# Walking a nanobody across a Listeriaceae regulator

The target is a putative transcriptional regulator from Listeriaceae, and the sequence shown may be one domain of it.

Target sequence: MQKRKIDFSCGADVTSSVIGGKWKLQILFRLMDKTIRFNEFRRLIPEITQRMLTLQLRELEEDGIVHREIYHQIPPKVEYSLTDLGESLIPLVRAMCDWGDINKNTIINNRTITKHTKEPSQL

Starting nanobody, with both chains numbered sequentially from the first residue shown: QVQLVESGGGLVQAGDSLTLSCAASGRNLRLYRMGWFRQHPGKEREFVASISGFNGKTYYADSVKGRFTISRDDVKNMVYLQMNSLKPEDTAVYYCAAKRSARDVMDPERYHYWGQGTQVTVSS

The two are predicted to dock like this:
Amino acid sequence: MQKRKIDFSCGADVTSSVIGGKWKLQILFRLMDKTIRFNEFRRLIPEITQRMLTLQLRELEEDGIVHREIYHQIPPKVEYSLTDLGESLIPLVRAMCDWGDINKNTIINNRTITKHTKEPSQL
Amino acid sequence: QVQLVESGGGLVQAGDSLTLSCAASGRNLRLYRMGWFRQHPGKEREFVASISGFNGKTYYADSVKGRFTISRDDVKNMVYLQMNSLKPEDTAVYYCAAKRSARDVMDPERYHYWGQGTQVTVSS
Repeated sequence: MQKRKIDFSCGADVTSSVIGGKWKLQILFRLMDKTIRFNEFRRLIPEITQRMLTLQLRELEEDGIVHREIYHQIPPKVEYSLTDLGESLIPLVRAMCDWGDINKNTIINNRTITKHTKEPSQL
Repeated sequence: QVQLVESGGGLVQAGDSLTLSCAASGRNLRLYRMGWFRQHPGKEREFVASISGFNGKTYYADSVKGRFTISRDDVKNMVYLQMNSLKPEDTAVYYCAAKRSARDVMDPERYHYWGQGTQVTVSS
């Protein structure tokens, strides 16, 4: 089975590989201060599919960022929490979220203007 | 899997010092928070100290602050507990333990790998 990338060019390349993509930042945001069960993620991020959530959590576990805890009880309980390495990302995740909150309307406005682009005109 | 083997326990006098060692083996040991717990006769295990494998952050039980120091050597895969100014109340079986989660560092139920323990006896 082919493993994920290990040939990094710089530190930004490493960070992008670990927290990049559509879902991992949102998952990490929810884990910043608590342990979360799998189904709670589905409620907190309703647009993610179960298959995608499983993949995202697996990759974060492989990277040493997230720990999956299985309690052998009835019914079984599966929880996710940050490792100490994962906790070191909290200042970065918080800064990314803060930037997004501050600039949300600017980004929305810029993308709305782009949406109004029409076919090239003739002169 | 992580395997842990404690050593360095023994009989000492009140006021003495003692160093416990924990030899760790397994993959990616730097991902684990390592801890020491102790069990007094007839009591449940209680937290003593823990140390992060990532940044070396430590926590101590109030009863040992200023007297005990936890450390780790990730080259040798060793965890140490330096115990100074020992008291008869420190008499217990001491256990090395490991966990991956950063949460609940004082809760023995959150540690999933344990050594077999080493006896420390402090006579008055």

Every structure and every binding outcome below was computed; nothing was measured in a laboratory.

## 1. R103Y

The first variant carried the substitution R103Y, in the nanobody's CDR3. It was a poorer predicted binder than the starting design, which remained the best design so far. In that design, the side chain of R103 hydrogen-bonded to the backbone of the target's L31 and M32, lay against the target's D33 and formed a salt bridge with the target's E87. The model did not place Y103 reliably, so its own contacts cannot be read. Tyrosine is uncharged and could not have kept the salt bridge, but this result alone does not show whether that loss caused the drop.

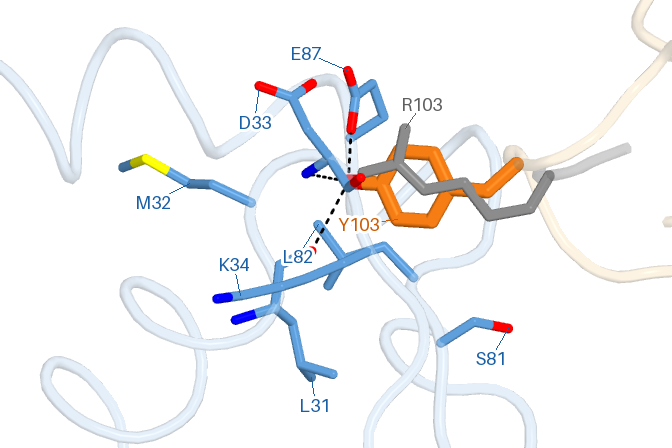
Close-up of R103Y, with the old side chain in gray, the new one in orange and the target's L31, M32, D33, K34, S81, L82 and E87 in blue. In every panel, a dashed line is a polar contact in that particular model; some don't hold up in repeat predictions, and the text doesn't count them.

## 2. R100Y

The next substitution, R100Y, also fell in CDR3. The variant was a far poorer predicted binder, and R100 was kept. Its arginine had rested against the target's H67, with no hydrogen bond or salt bridge modelled. What Y100 would do there is unclear, because its position was not predicted with confidence. The exchange replaced a long, charged, flexible side chain with an aromatic ring, but one modest contact with H67 does not explain so large a fall.

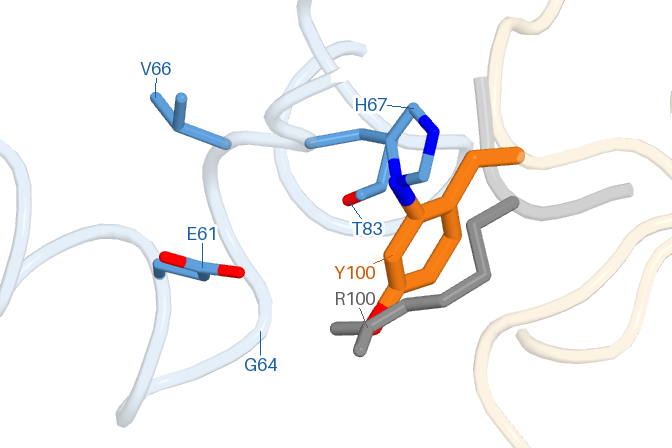
Close-up of R100Y, with the target's E61, G64, V66, H67 and T83 drawn.

## 3. R103I

This variant returned to position 103 in CDR3, with the substitution R103I. It was about level with the best design so far as a predicted binder, so R103 stayed in place. The arginine's hydrogen bonds to the backbone of the target's L31 and M32 and its salt bridge with the target's E87 were gone. In their place, I103 sat against the target's T35 and S81. The new contacts with the target's loop and strand may have made up for the lost polar ones, which would mean that a positive charge is not strictly required here.

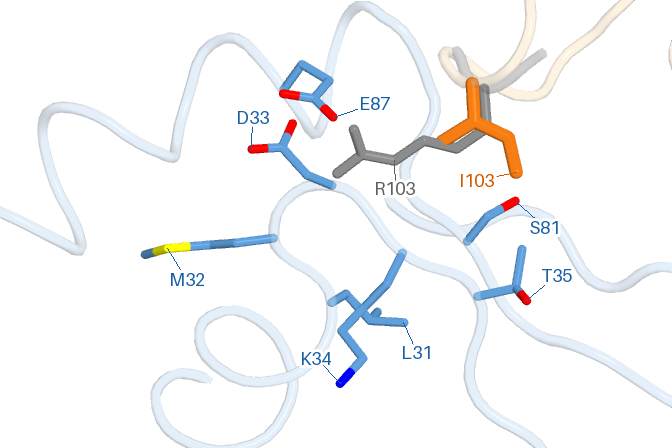
Close-up of R103I, with the target's L31, M32, D33, K34, T35, S81 and E87 drawn.

## 4. F54E, A102K and R103K

Three substitutions were made together: F54E in CDR2, and A102K and R103K in CDR3. The result was a far poorer predicted binder, and none of the three was carried forward. F54 had nestled against D84, L85 and S88 of the target. A102 had paired backbone to backbone with the target's L82 and touched its T83, D84 and E87, while R103 had made the polar contacts described in the first trial. None of the new side chains was placed confidently. Glutamate at 54 would bring negative charge close to the target's acidic D84, a plausible source of repulsion, but the trial cannot divide the blame among the three.

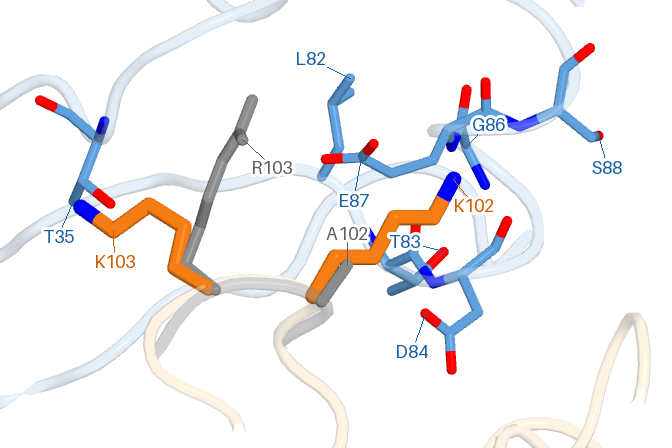
Close-up of R103K and A102K, the variant laid onto the earlier design's pose, with the target's T35, L82, T83, D84, G86, E87 and S88 drawn.

## 5. F54Y, A102S and R103G

The same three positions changed again, this time to F54Y, A102S and R103G. Once more the variant was a far poorer predicted binder, and the best design so far kept F54, A102 and R103. These substitutions were milder in part: tyrosine keeps an aromatic ring at 54, and serine is only a little larger than alanine. Glycine, however, has no side chain with which to replace R103's contacts with the target's L31, M32, D33 and E87. That may have contributed, but the new contacts could not be read with confidence, and no single substitution can be held responsible.

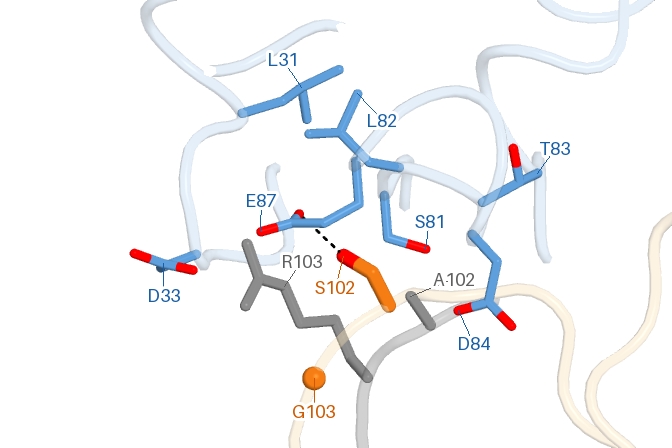
Close-up of A102S and R103G, with the target's L31, D33, S81, L82, T83, D84 and E87 drawn.

## 6. R110F

Here the substitution was R110F, toward the end of CDR3. The variant was a poorer predicted binder, so R110 was retained. The arginine had hydrogen-bonded to the target's Y71 and formed a salt bridge with the target's E79. Phenylalanine is nonpolar and can do neither through its side chain, which is a likely reason for the decline. Where F110 would settle instead was not predicted reliably.

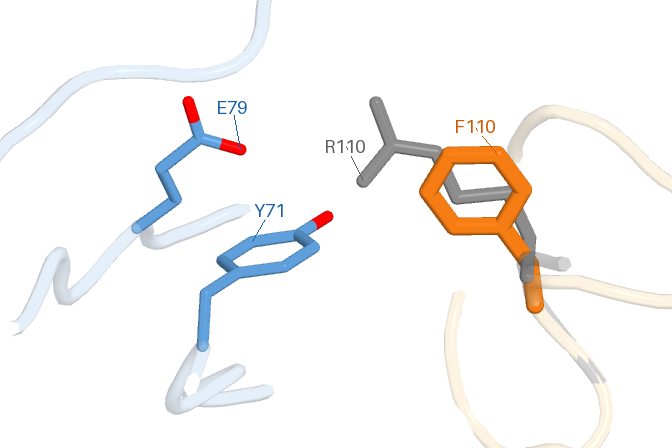
Close-up of R110F, with the target's Y71 and E79 drawn.

## 7. A102F

This variant tested A102F in CDR3 on its own. It was a far poorer predicted binder, and alanine stayed at 102. In the best design so far, A102 lay close to the target's T83, D84 and E87, and its backbone was hydrogen-bonded to the backbone of the target's L82. Phenylalanine is much bulkier, and there was probably too little room for it so near the target. The variant's own arrangement at this position remained uncertain.

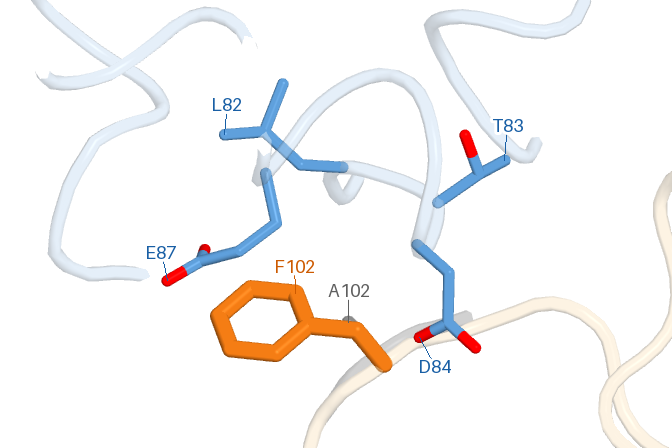
Close-up of A102F, with the target's L82, T83, D84 and E87 drawn.

## 8. R33S

The substitution R33S changed a residue in CDR1. The variant was a far poorer predicted binder, leaving R33 in the best design so far. The arginine had formed a salt bridge with D84, an acidic residue on one of the target's helices. Serine is short and uncharged, so it could not have preserved that attraction, and this probably accounts for at least part of the loss. The model gave no dependable placement for S33.

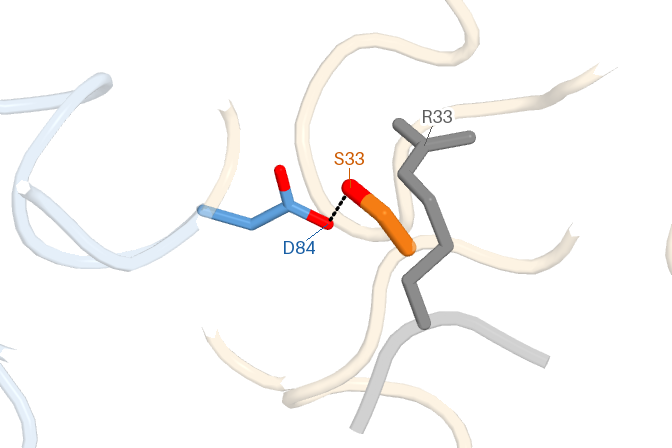
Close-up of R33S, with the target's D84 drawn.

## 9. A102V

Position 102 in CDR3 was tested again, with the smaller substitution A102V. The variant was still a far poorer predicted binder, and A102 was kept. The contacts at stake were the same: the backbone pairing with the target's L82 and the close approach to its T83, D84 and E87. Valine adds only a little bulk to alanine, so the result suggests that space here is tight. V102 itself was not confidently positioned.

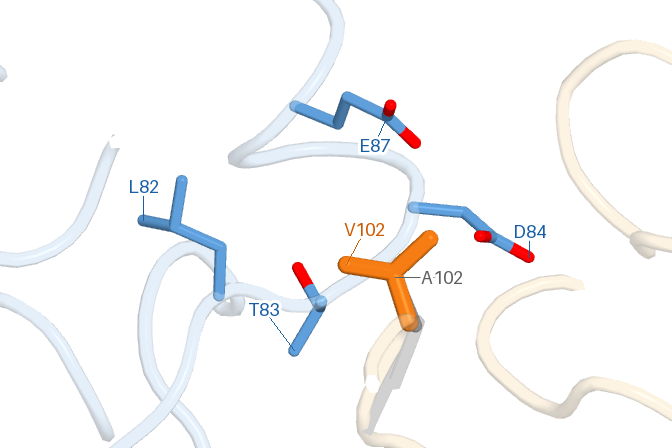
Close-up of A102V, with the target's L82, T83, D84 and E87 drawn.

## 10. G53W

This variant carried G53W, in CDR2. It was a better predicted binder, and W53 was carried forward into a new best design so far. The contacts do not explain why. G53 had made only a slight contact with the target's D84, and W53 showed no lasting contact with the target at all. Elsewhere, the salt bridge between the nanobody's R110 and the target's E79 disappeared, so the prediction improved even without it.

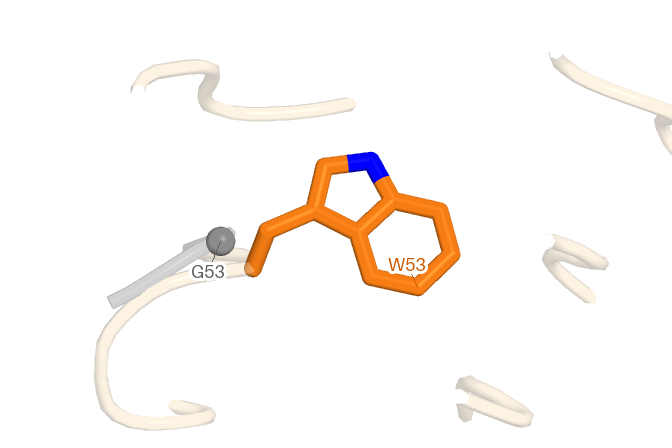
Close-up of G53W, with no target residue close enough to be drawn.

## 11. H112Y

The substitution H112Y fell near the end of CDR3, in the design that now contained W53. The variant was a poorer predicted binder, and H112 remained. Both the old histidine and the new tyrosine hydrogen-bonded to the target's E69 and lay against it. The variant even regained the salt bridge between the nanobody's R110 and the target's E79. With the local contacts kept and another added, the listed interactions offer no explanation for the decline.

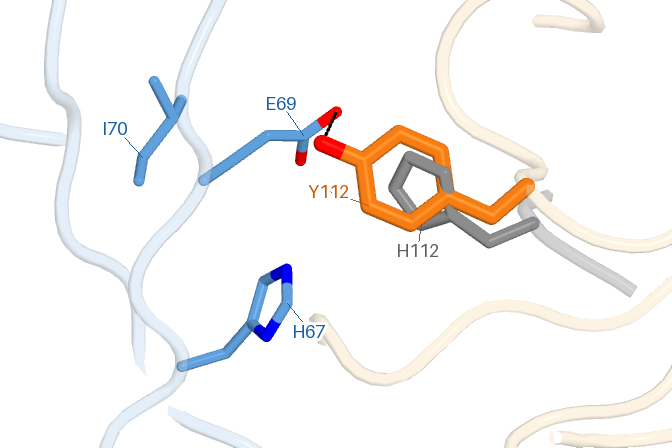
Close-up of H112Y, with the target's H67, E69 and I70 drawn.

## 12. L31V, F54W and R100D

Three substitutions were combined: L31V in CDR1, F54W in CDR2 and R100D in CDR3. Together they gave a better predicted binder, and all three were carried forward. V31 reached the target's G64, T83 and L85 and gained a backbone-to-backbone hydrogen bond with its D84, where L31 had touched only G64. W54 lay against the target's E87, S88 and P91, whereas F54 had met D84, L85 and S88. D100 kept the contact with H67.

Other contacts shifted too. The nanobody's R30 gained backbone pairing with the target's L85, R33 added a salt bridge with E87, and the backbone of W53 hydrogen-bonded to D84. In exchange, A102 lost its contacts with T83 and D84, and H112 no longer lay against E69. The broader set of contacts around the target's acidic helix may explain the gain, but the share owed to each substitution is unknown.

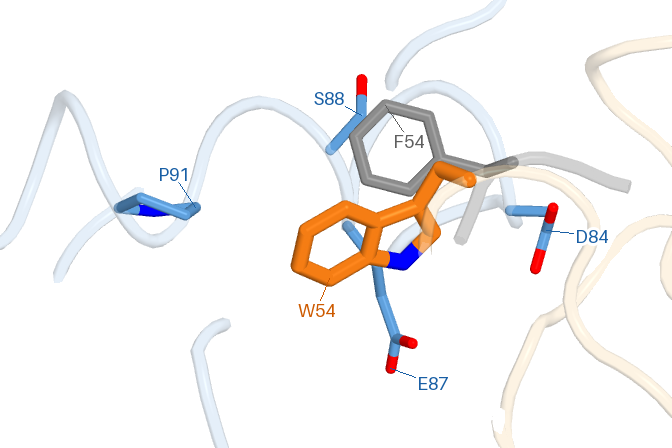
Close-up of F54W, the old binder laid onto the new pose, with the target's D84, E87, S88 and P91 drawn.

## 13. Y32V

The next variant carried Y32V, in CDR1. It was a far poorer predicted binder, so Y32 stayed. The tyrosine had made only a slight contact with the target's D84, too little to account for such a large drop. Valine lacks both the aromatic ring and the hydroxyl group, and Y32 may matter more within the nanobody than at the target's surface. That remains a guess, since V32 was not placed with confidence.

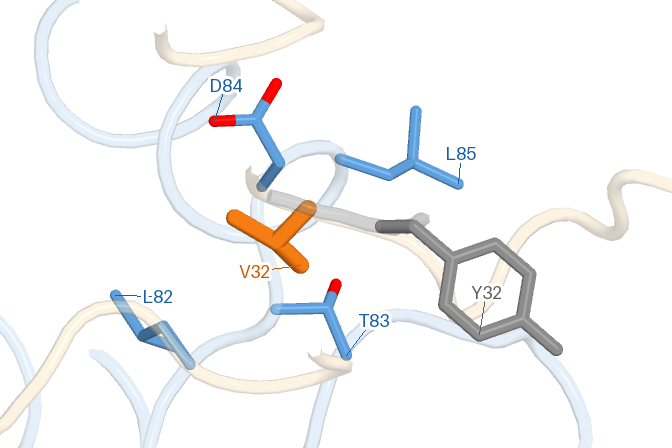
Close-up of Y32V, the variant laid onto the earlier design's pose, with the target's L82, T83, D84 and L85 drawn.

## 14. V31L, W54Y and A102S

This trial joined V31L in CDR1, W54Y in CDR2 and A102S in CDR3. The variant was a far poorer predicted binder, and the best design so far kept V31, W54 and A102. V31 had touched the target's G64, T83 and L85 and paired by backbone with D84; W54 had covered E87, S88 and P91; A102 had paired by backbone with L82 and touched E87. Tyrosine offers less aromatic surface than tryptophan, which may have cost something at 54. The three effects cannot be separated, however, and none of the new residues was modelled reliably.

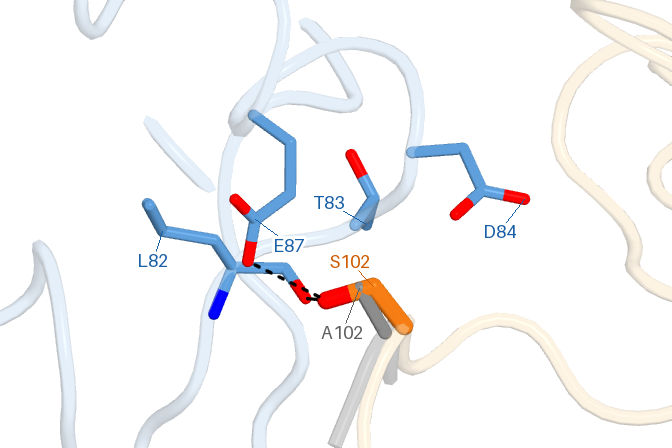
Close-up of A102S, with the target's L82, T83, D84 and E87 drawn.

## 15. H112Y

H112Y was tried again in CDR3, now alongside V31, W53, W54 and D100. This time the variant was roughly equal to the best design so far as a predicted binder, and H112 was kept. Histidine and tyrosine both hydrogen-bonded to the target's E69, and Y112 also lay against it. The nanobody's A102 regained its contact with the target's T83. Since both side chains can hydrogen-bond, a near-even result is reasonable, though the contacts do not show why the same substitution had fared worse in the earlier design.

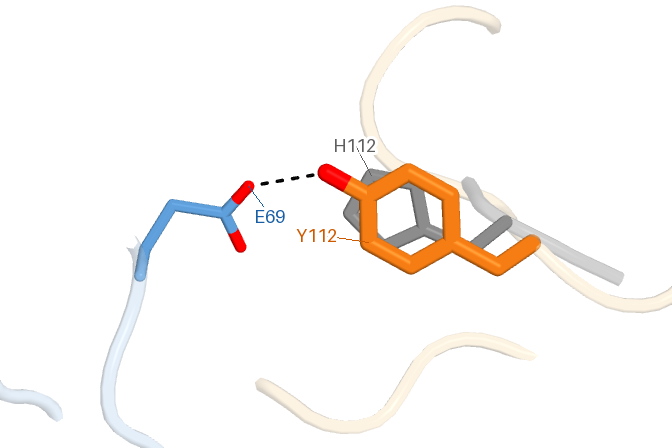
Close-up of H112Y, with the target's E69 drawn.

## 16. V31I

The substitution V31I made a small change in CDR1. As a predicted binder, the variant was practically unchanged, and V31 was retained. Both residues touched the target's G64, T83 and L85, and both kept the backbone-to-backbone hydrogen bond with its D84. Valine and isoleucine are similar nonpolar side chains, which probably explains why the exchange mattered so little.

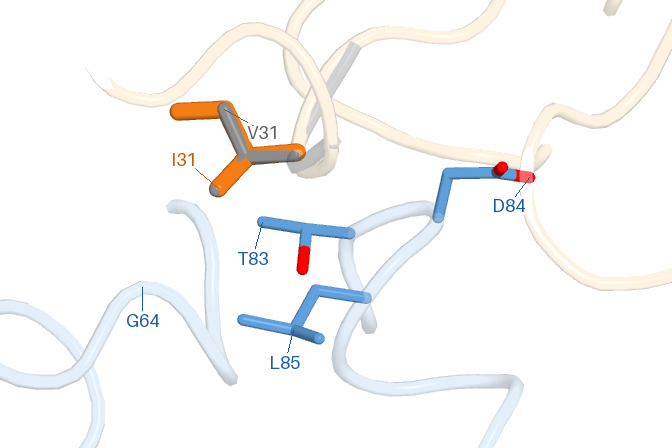
Close-up of V31I, with the target's G64, T83, D84 and L85 drawn.

## 17. M34F

This variant replaced M34, at the end of CDR1, through the substitution M34F. It was a better predicted binder, and F34 was carried forward. Neither the methionine nor the phenylalanine held a steady contact with the target, so direct contacts do not explain the gain. An indirect effect, through the way the nanobody supports its own loops, is possible but unproven.

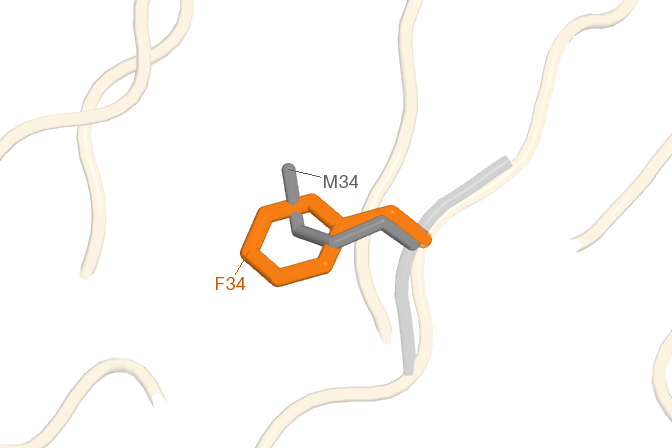
Close-up of M34F, with no target residue close enough to be drawn.

## 18. R33I

The substitution R33I returned to the arginine in CDR1. The variant was a far poorer predicted binder, and R33 was kept. By this stage R33 formed salt bridges with both D84 and E87 of the target, while I33 made no steady contact with it. The nanobody's predicted pose also shifted: W54 lost its contact with the target's D84, and R103 lost its contact with the target's K34. Isoleucine has no charge to offer the two acidic residues, which is the likeliest reason for the fall.

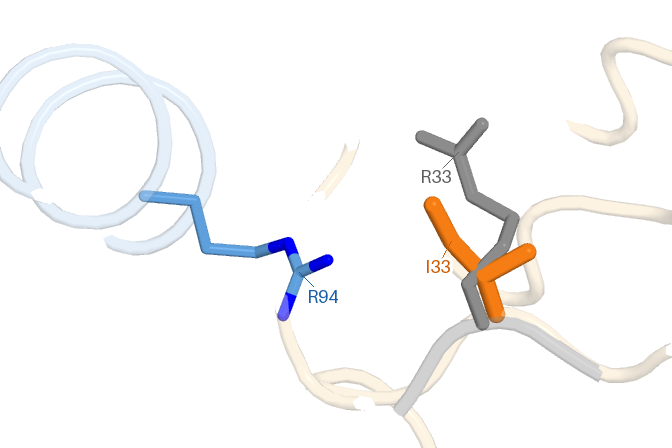
Close-up of R33I, the old binder laid onto the new pose, with the target's R94 drawn.

## The best design and what this target wants

The overall best was the design reached with M34F. It carried L31V, M34F, G53W, F54W and R100D relative to the start, and was a far better predicted binder. Its interface was modelled with moderate confidence.

Final nanobody: QVQLVESGGGLVQAGDSLTLSCAASGRNLRVYRFGWFRQHPGKEREFVASISWWNGKTYYADSVKGRFTISRDDVKNMVYLQMNSLKPEDTAVYYCAAKDSARDVMDPERYHYWGQGTQVTVSS

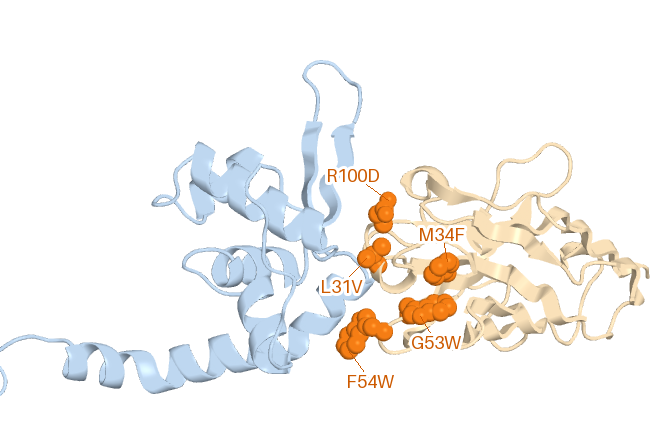
The whole final complex, with the target in pale blue, the nanobody in pale orange and the side chains that differ from the start as orange spheres.

The predictions favor a binder that answers the target's acidic patch, D84 and E87, with positive charge. R33 fills that role, and both uncharged replacements, serine and isoleucine, were far poorer on their own. Beside it, position 102 calls for a very small side chain: valine and phenylalanine each failed alone, while serine and lysine appeared only in losing combinations. At 110, a polar side chain that can reach the target's Y71 is favored over phenylalanine.

Position 31 suits a compact nonpolar residue, with valine and isoleucine nearly equal. At 54, a broad aromatic side chain looks favorable against the target's E87, S88 and P91, although tryptophan arrived with two other substitutions. Aspartate at 100 carries the same doubt, whereas tyrosine there was clearly unfavorable. Position 103 is more tolerant: isoleucine matched arginine, but tyrosine was poorer. At 112, histidine is the safer choice, since tyrosine was poorer once and level once.

Contacts are not the whole story. W53 and F34 each improved the prediction alone without a clear contact to explain it, and replacing Y32 was costly although it hardly met the target. The predictions therefore favor keeping Y32, and treating residues behind the interface as part of the design.